Engineer: The surface this binder covers is a largely helical patch of dephospho-CoA kinase from Uliginvirus, with greasy side chains bordered by polar ones.

The target sequence: MKVIVVVGGRASGRTTISEQLVKALGEEVRVIDMGAVQEVADEMRQVVDSDLEGLSVRLSRIDKLMDELRANPPNVVLHLRTSPHRQHIAVRRRRLPEDDTIRLGFLREQGRYLDAVVPQVSNRIGSFYFPVIVDRGVSLADFLPEIQQVLK

The starting 90-residue minibinder: MLTRREQRRYRRRLRRLQREFRRQVRRGSSMSKDLIYRAKTALKVQELFANGFLSEETMRELMRKAFGESEGDEELQEYKRKLMREFLGE

Co-folded model of the target and the binder:
């Protein structure tokens, strides 16, 4: 069974692309929305603001996540890259309660850490890193053949 | 951010430092419990740096957090300087 992990910032289209991939690729491919790859990047972002005790705890969590990923690496890490401004518009349009406090600054910072960390995680665990810029109407059709080729 | 070649070089140095640290702890070194805890944390920060997860700026900030807020403790600051010297080659 082949595995694709879809990662990206808040409101970047992860769920939509994940659902489209499931429909297009069928049951022979497992699609994971976020997963441990995303969690490593999120932990790394929070490390900077931690005190010594928090730093130690987060470093241990990162080690555990990396061990999990090395034991069962995805074949492809699909990284949806989008501008923080587009994400902020999408967040406001969604009107979800958990989104009430999300600010543009958070979206910028989240994106910065994803851009820095996700390629490195992919490299360390041997997964194919596939970035897609989704700011201007990129559809699944634009990159699906490349994903299918990698999964062969 | 480190290149792949730099990552390999730093990982080798890091493995050496980790082995030395474990040896010192096991053999009943005079290091305080606080120093041991901070050093373990710092070595994990260096591992992330060596694996390409951190910029040098971020690595240095995290090293400061591991040791620097106890700046009055010369033992801690000397150990920090030793790690940075050996790890960075200067």
């Amino acid at each position: 069974m082949k595995v694709i992990v879809v990662v990206g910032g808040r409101a970047s289209g992860r769920t939509t692309i994940s659902e489209q991939l499931v429909k297009a690729l069928g049951e022979e491919v497992r699609v994971i929305d976020m997963g441990a790859v995303q969690e490593v990047a999120d932990e790394m972002r929070q490390v900077v603001d931690s005190d010594l005790e928090g730093l130690s705890v987060r470093l241990s969590r990162i080690d555990k996540l990396m061990d999990e990923l090395r034991a069962n690496p995805p074949n492809v890490v699909l990284h949806l890259r989008t501008s923080p401004h587009r994400q902020h518009i999408a967040v406001r349009r969604r009107r979800l309660p958990e989104d009430d406090t999300i600010r543009l600054g958070f979206l910028r910072e989240q994106g910065r850490y994803l851009d820095a960390v996700v390629p490195q995680v992919s490299n360390r665990i041997g997964s194919f890193y596939f970035p897609v810029i989704v700011d201007r109407g990129v559809s699944l059709a634009d990159f699906l053949p490349e994903i299918q080729q990698v999964l062969k | 951010m480190l290149t792949r070649r730099e990552q390999r070089r730093y990982r080798r140095r890091l493995r050496r430092l980790q082995r030395e640290f474990r040896r010192q702890v096991r053999r009943g070194s005079s290091m305080s419990k606080d120093l041991i805890y901070r050093a373990k944390t710092a070595l994990k920060v260096q591992e992330l740096f060596a694996n390409g997860f951190l910029s040098e700026e971020t690595m240095r900030e995290l090293m400061r957090k591991a040791f620097g807020e106890s700046e009055g403790d010369e033992e801690l600051q000397e150990y920090k300087r030793k790690l940075m010297r050996e790890f960075l080659g200067e």

How do they meet?

Analyst: Every complex here is modelled, so the structures and binding outcomes are predictions, not measurements. The binder's second helix lies along target L52, L55 and L59. The following loop covers target M44 and V117, the first helix reaches target Q120 and R124, and the third sits by target V47.

Engineer: Binder Q7 hydrogen-bonds to target Q120, while binder K44 rests on target L59 and forms a salt bridge with D63. What do Q7N and K44S do?

Analyst: The mutant is expected to be a weaker binder. S44 still touches target L59, but the hydrogen bond and salt bridge disappear, probably because both replacements are too short.

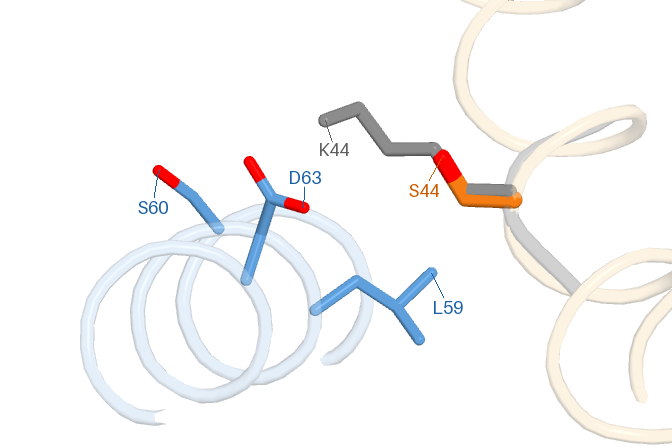
K44S beside target L59, S60 and D63, with the old side chain gray, the new one orange and target residues blue. Each close-up shows one of several predicted models, with close polar atoms joined by dashes; the description keeps to bonds found in a majority of the models.

Engineer: And R4H with V45I? Binder R4 has no stable partner, and V45 grazes target L55 and L59.

Analyst: Predicted binding is essentially unchanged, so the start remains the running best. H4 brushes target N123, and I45 stays on the fringe of the same leucines.

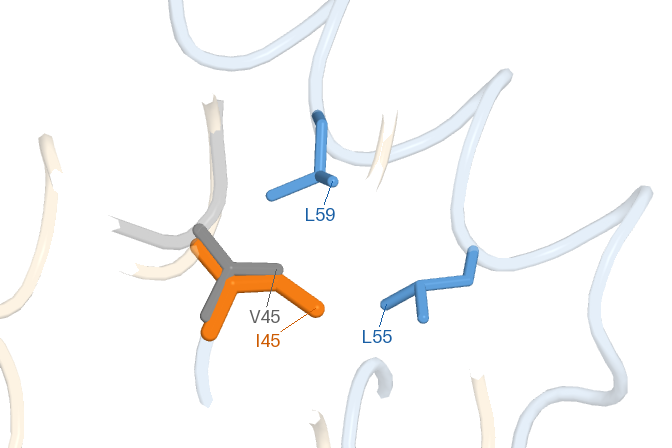
V45I near target L55 and L59.

Engineer: Next come Q7V and K65A. Binder Q7 bonds to target Q120, and K65 to the backbone of target V48 and S50.

Analyst: That is a large predicted loss, with no reliable placement of the binder. Neither new side chain can hydrogen-bond, which may loosen both edges of the interface.

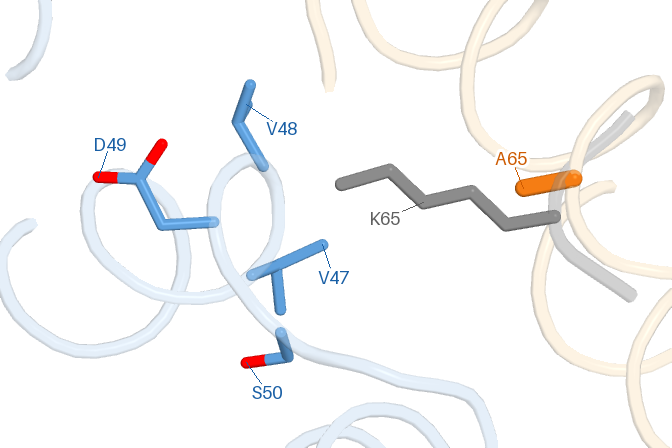
K65A overlaid on the running best's pose, with target V47, V48, D49 and S50.

Engineer: What about R4N with L62E? Binder R4 is unengaged, while L62 nestles against target V47 and L55.

Analyst: This mutant scores far below the running best, and its position is uncertain. A charge against those hydrophobic residues is the likelier cause, though the mutations are not separated.

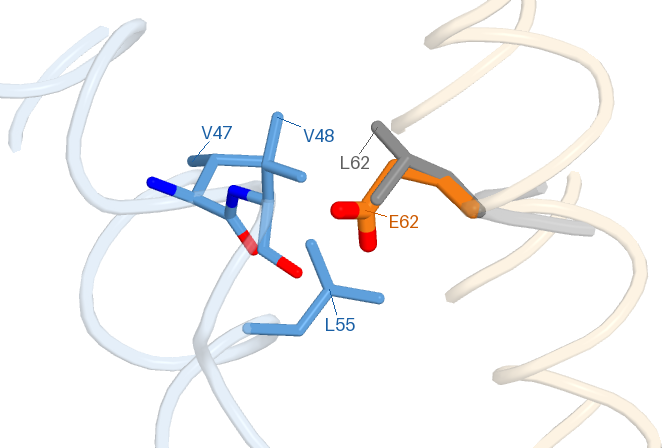
L62E overlaid on the running best's pose, with target V47, V48 and L55.

Engineer: Take K44R alone, replacing the binder lysine that meets target L59 and D63.

Analyst: It is predicted to diminish binding. Arginine keeps both interactions and adds a hydrogen bond to target S60, so the contacts don't explain the result.

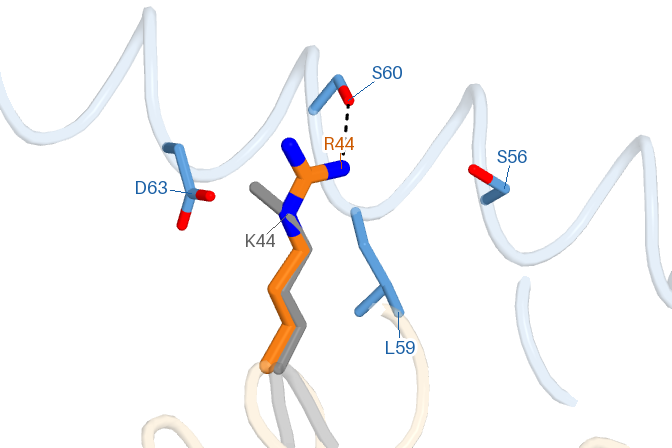
K44R with target S56, L59, S60 and D63.

Engineer: Now Y37F and F53L. Binder Y37 lies on target L52 and S56, and F53 on target M44, V117, Q120, V121 and R124.

Analyst: The pair is expected to be a stronger binder and becomes the running best. F37 keeps the same partners, L53 retains only target V117 and Q120, and binder T41 leaves target L52. Dropping a hydroxyl beside a leucine may help, but either mutation could be responsible.

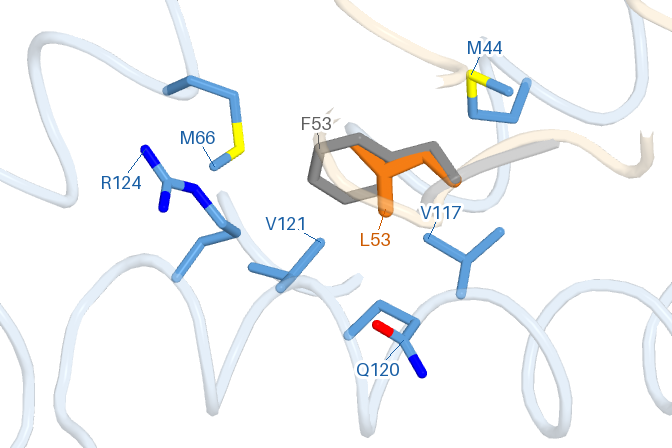
F53L among target M44, V117, Q120, V121 and R124.

Engineer: How about Q7E, E47Y, G52N and A66L? Binder Q7 bonds to target Q120, and E47 sits near the similarly charged target D63. Binder G52 and A66 just brush target Q120 and L52, respectively.

Analyst: By the model, this mutant is far less likely to bind, and no dependable arrangement emerges. Added bulk may outweigh any relief of charge repulsion.

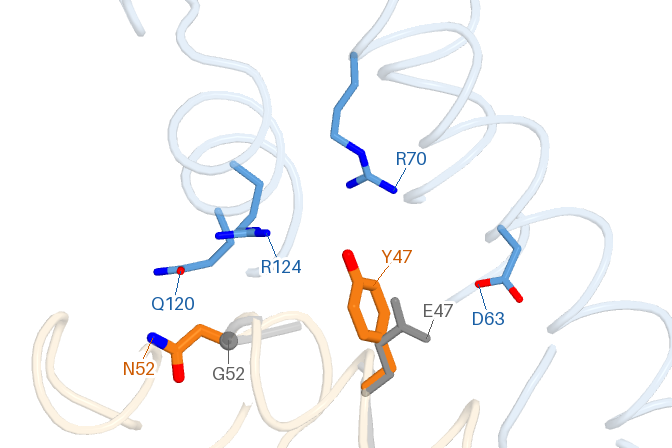
E47Y and G52N overlaid on the running best's pose, with target D63, R70, Q120 and R124.

Engineer: Consider R4L, Q7N, T41V and K44V. In the running best, binder R4 bonds to target N123, Q7 to Q120, and T41 touches L55. Binder K44 meets target L59, S60 and D63.

Analyst: The predicted loss is large, and the model cannot settle on a complex. Removing or shortening so many polar groups probably sacrifices their bonds.

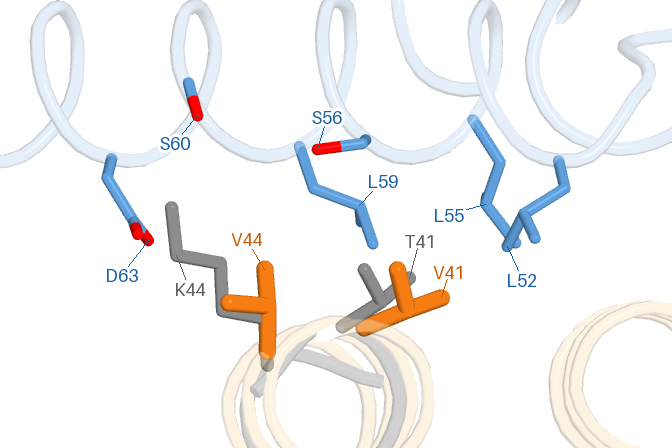
K44V and T41V overlaid on the running best's pose, with target L52, L55, S56, L59, S60 and D63.

Engineer: And K44Q with K65V? Binder K44 engages target L59, S60 and D63, while K65 holds the target backbone at V48 and S50.

Analyst: It scores far below the running best. The binder shifts, leaving Q44 only target L59 and putting V65 on target L55. Binder Q7 loses target Q120, and L48 loses M44 and I62. Valine cannot replace lysine's backbone bonds, which may allow the slip.

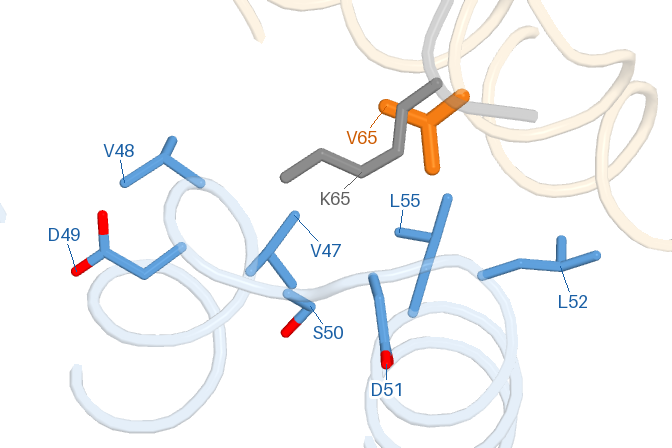
K65V beside target V47 through L52, and L55.

Engineer: What of R4M, Y10P, K44Q and L76A? Binder R4 bonds to target N123, and K44 meets L59, S60 and D63. Binder Y10 and L76 have no lasting target contact.

Analyst: Together they are predicted to boost binding, and all carry forward. M4 lies against target N123 and R124, while Q44 keeps L59 and hydrogen-bonds to S60 and D63. Binder M1 gains target A116, T41 regains L52, and a bond to target R124 passes from binder N51 to Q7. P10 and A76 remain unengaged. No mutation earns sole credit, but glutamine's fit here suggests K65V drove the previous loss.

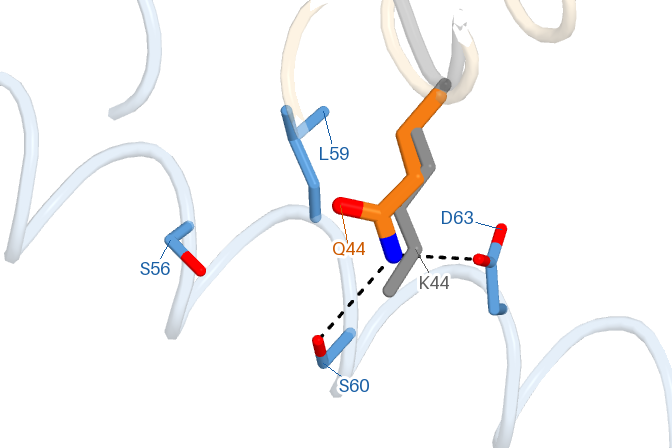
K44Q with target S56, L59, S60 and D63.

Engineer: Does A42G matter? Binder A42 makes no persistent contact with the target.

Analyst: It scores about level with the running best and is not kept. Glycine finds no partner either, which probably explains the indifference.

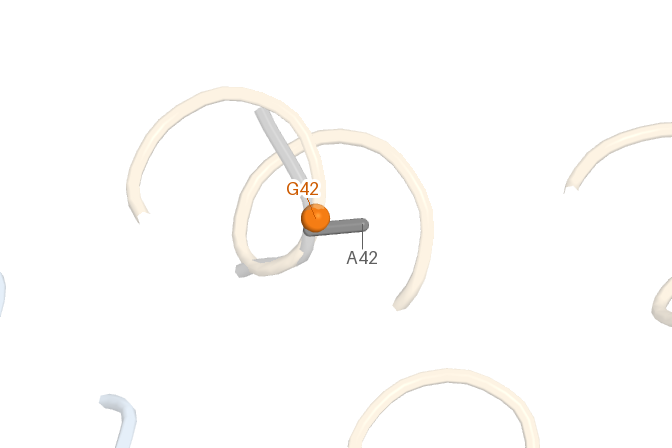
A42G, with no target residue close enough to draw.

Engineer: Then L48K, where the binder's leucine sits against target M44, L59 and I62?

Analyst: That is a predicted gain, giving a new running best. K48 gives up target M44, keeps L59 and I62, and forms a salt bridge with D63. Binder T41 also gains target S56, and L53 picks up M44. Lysine's carbon stem probably stands in for leucine while its charged tip reaches the aspartate.

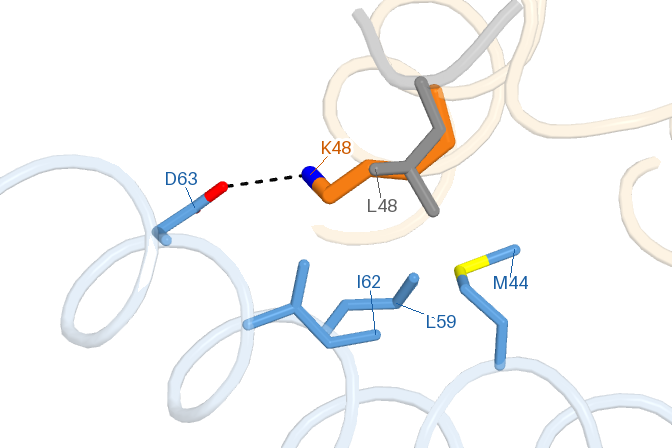
L48K with target M44, L59, I62 and D63.

Engineer: Next are Q7S, F37Y, G52P and L53F. Binder Q7 bonds to target Q120, which G52 skims. Binder F37 covers target L52, E53 and S56, and L53 meets target M44 and Q120.

Analyst: The mutant is expected to be a much weaker binder, without a trustworthy placement. Serine may be too short and proline may distort the loop, while the reversions undo an earlier favorable pair.

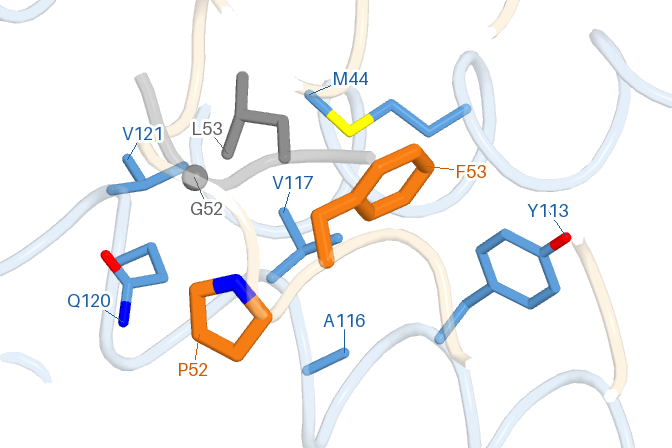
L53F and G52P near target M44, V117, Q120 and V121.

Engineer: What about L2Q and F37M? Binder L2 bonds through its backbone to target Q120, and F37 covers target L52, E53 and S56.

Analyst: They are predicted to diminish binding. Q2 preserves the backbone bond, but M37 misses target S56, and binder L53 loses target M44. A flexible chain may cover this spot less well than a flat ring.

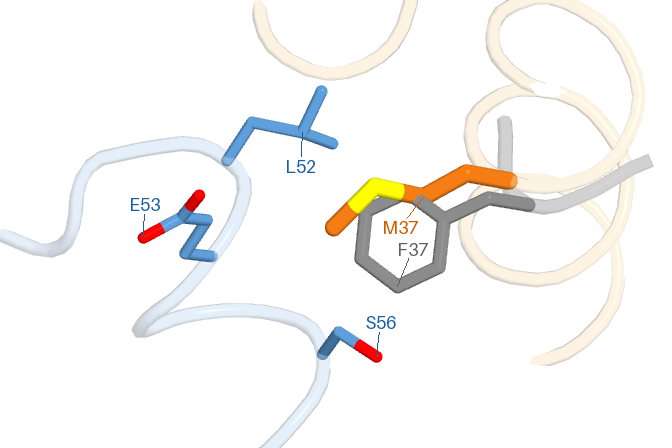
F37M with target L52, E53 and S56.

Engineer: Take F37H, T41I, G52N and K65T. Binder F37 and T41 share target L52 and S56, also touching E53 and L55, respectively. Binder G52 skims target Q120, and K65 bonds to the target backbone at V48 and S50.

Analyst: This one scores below the running best. H37 trades its packing for a bond to target E53, I41 keeps its partners, and N52 bonds to target Q120. T65 touches target D51 and L55 without the backbone bonds, and binder L2 and M4 disengage. The new bonds apparently fail to compensate.

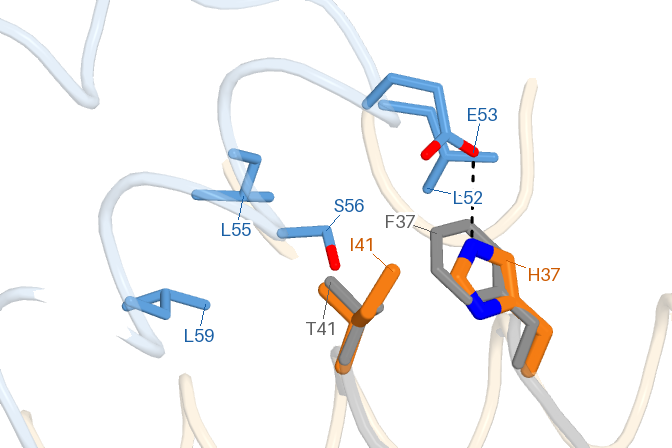
T41I and F37H with target L52, E53, L55, S56 and L59.

Engineer: And F37L with L53Y? Binder F37 spans target L52, E53 and S56, while L53 touches target M44 and Q120.

Analyst: The model rates it less likely to bind. Y53 adds target V117 and V121, and binder K48 reaches target M44, but L37 holds only target L52. Binder L2 loses its bond to target Q120, and M4 loses R124. Those losses may outweigh the extra packing.

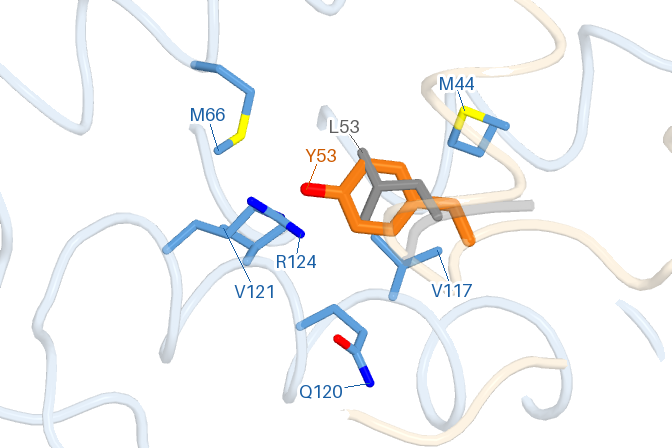
L53Y among target M44, V117, Q120, V121 and R124.

Engineer: Consider M4Q, T41N, V45W and E47H. Binder M4 rests on target N123 and R124, and T41 on L52, L55 and S56. Binder V45 grazes target L55 and L59, and E47 neighbors D63.

Analyst: The result is a large predicted loss, with no convincing complex. Asparagine may be too polar for the target's leucines, and tryptophan may crowd them.

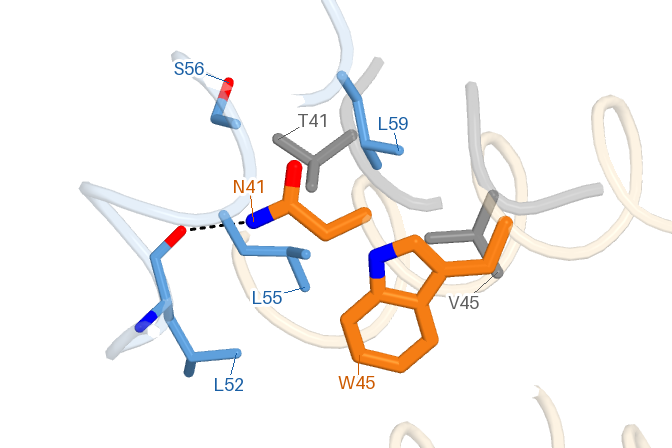
T41N and V45W overlaid on the running best's pose, with target L52, L55, S56 and L59.

Engineer: How do K48Y and E61K fare? Binder K48 lies on target L59 and I62 and pairs with D63, while E61 has no regular partner.

Analyst: They score far below the running best. Y48 touches target M44, L59 and I62 and hydrogen-bonds to D63, while K61 meets target V48. However, the salt bridge goes, binder T41 loses target S56, and Q44 loses its bond to S60. The ring may disturb the helix's seating, though E61K could contribute.

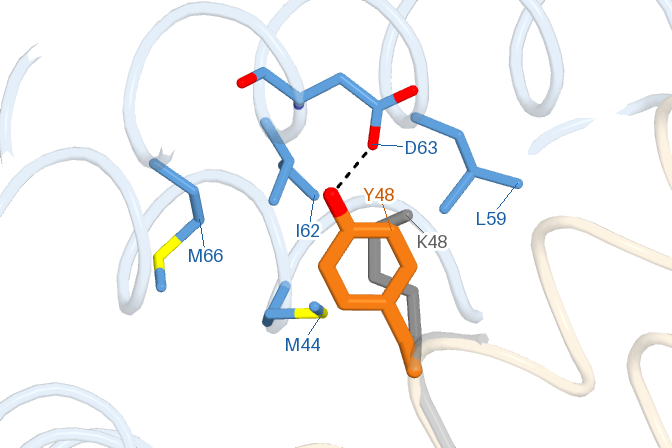
K48Y with target M44, L59, I62, D63 and M66.

Engineer: Which design comes out best overall?

Analyst: The one carrying R4M, Y10P, Y37F, K44Q, L48K, F53L and L76A. It is expected to be a much stronger binder than the start, and its modelled interface is confident.

Its sequence: MLTMREQRRPRRRLRRLQREFRRQVRRGSSMSKDLIFRAKTALQVQEKFANGLLSEETMRELMRKAFGESEGDEEAQEYKRKLMREFLGE

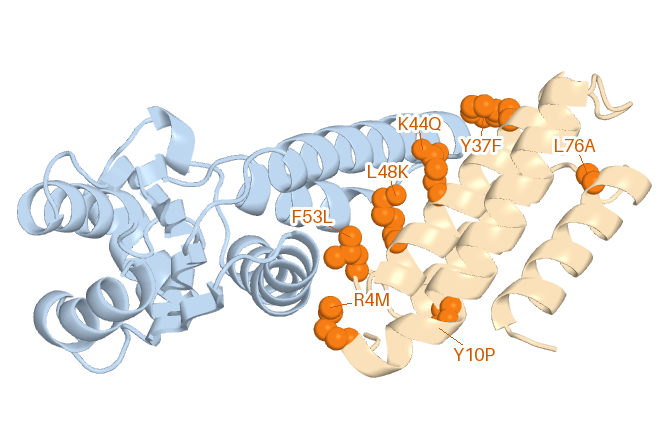
The final complex, with the target pale blue, the binder pale orange and side chains that differ from the start as orange spheres.

Engineer: So what does this target want from a binder?

Analyst: The predictions favor hydrophobic cover with polar anchors around it. Binder F37, T41 and L62 cover the patch around target L52 and L55, while binder L53 and L54 cover target M44. Binder K48 has the clearest support, combining packing with a salt bridge to target D63, beside the hydrogen-bonding Q44.

At the edges, the predictions favor binder M4 against target N123 and R124, Q7 reaching Q120, and K65 holding the target's loop backbone. They disfavor arginine at binder position 44. On the less direct evidence of combined mutations, they also disfavor shortening Q7 or K65, a charge at 62, replacing F37, and aromatic rings at 48 or 53, even when those rings add contacts.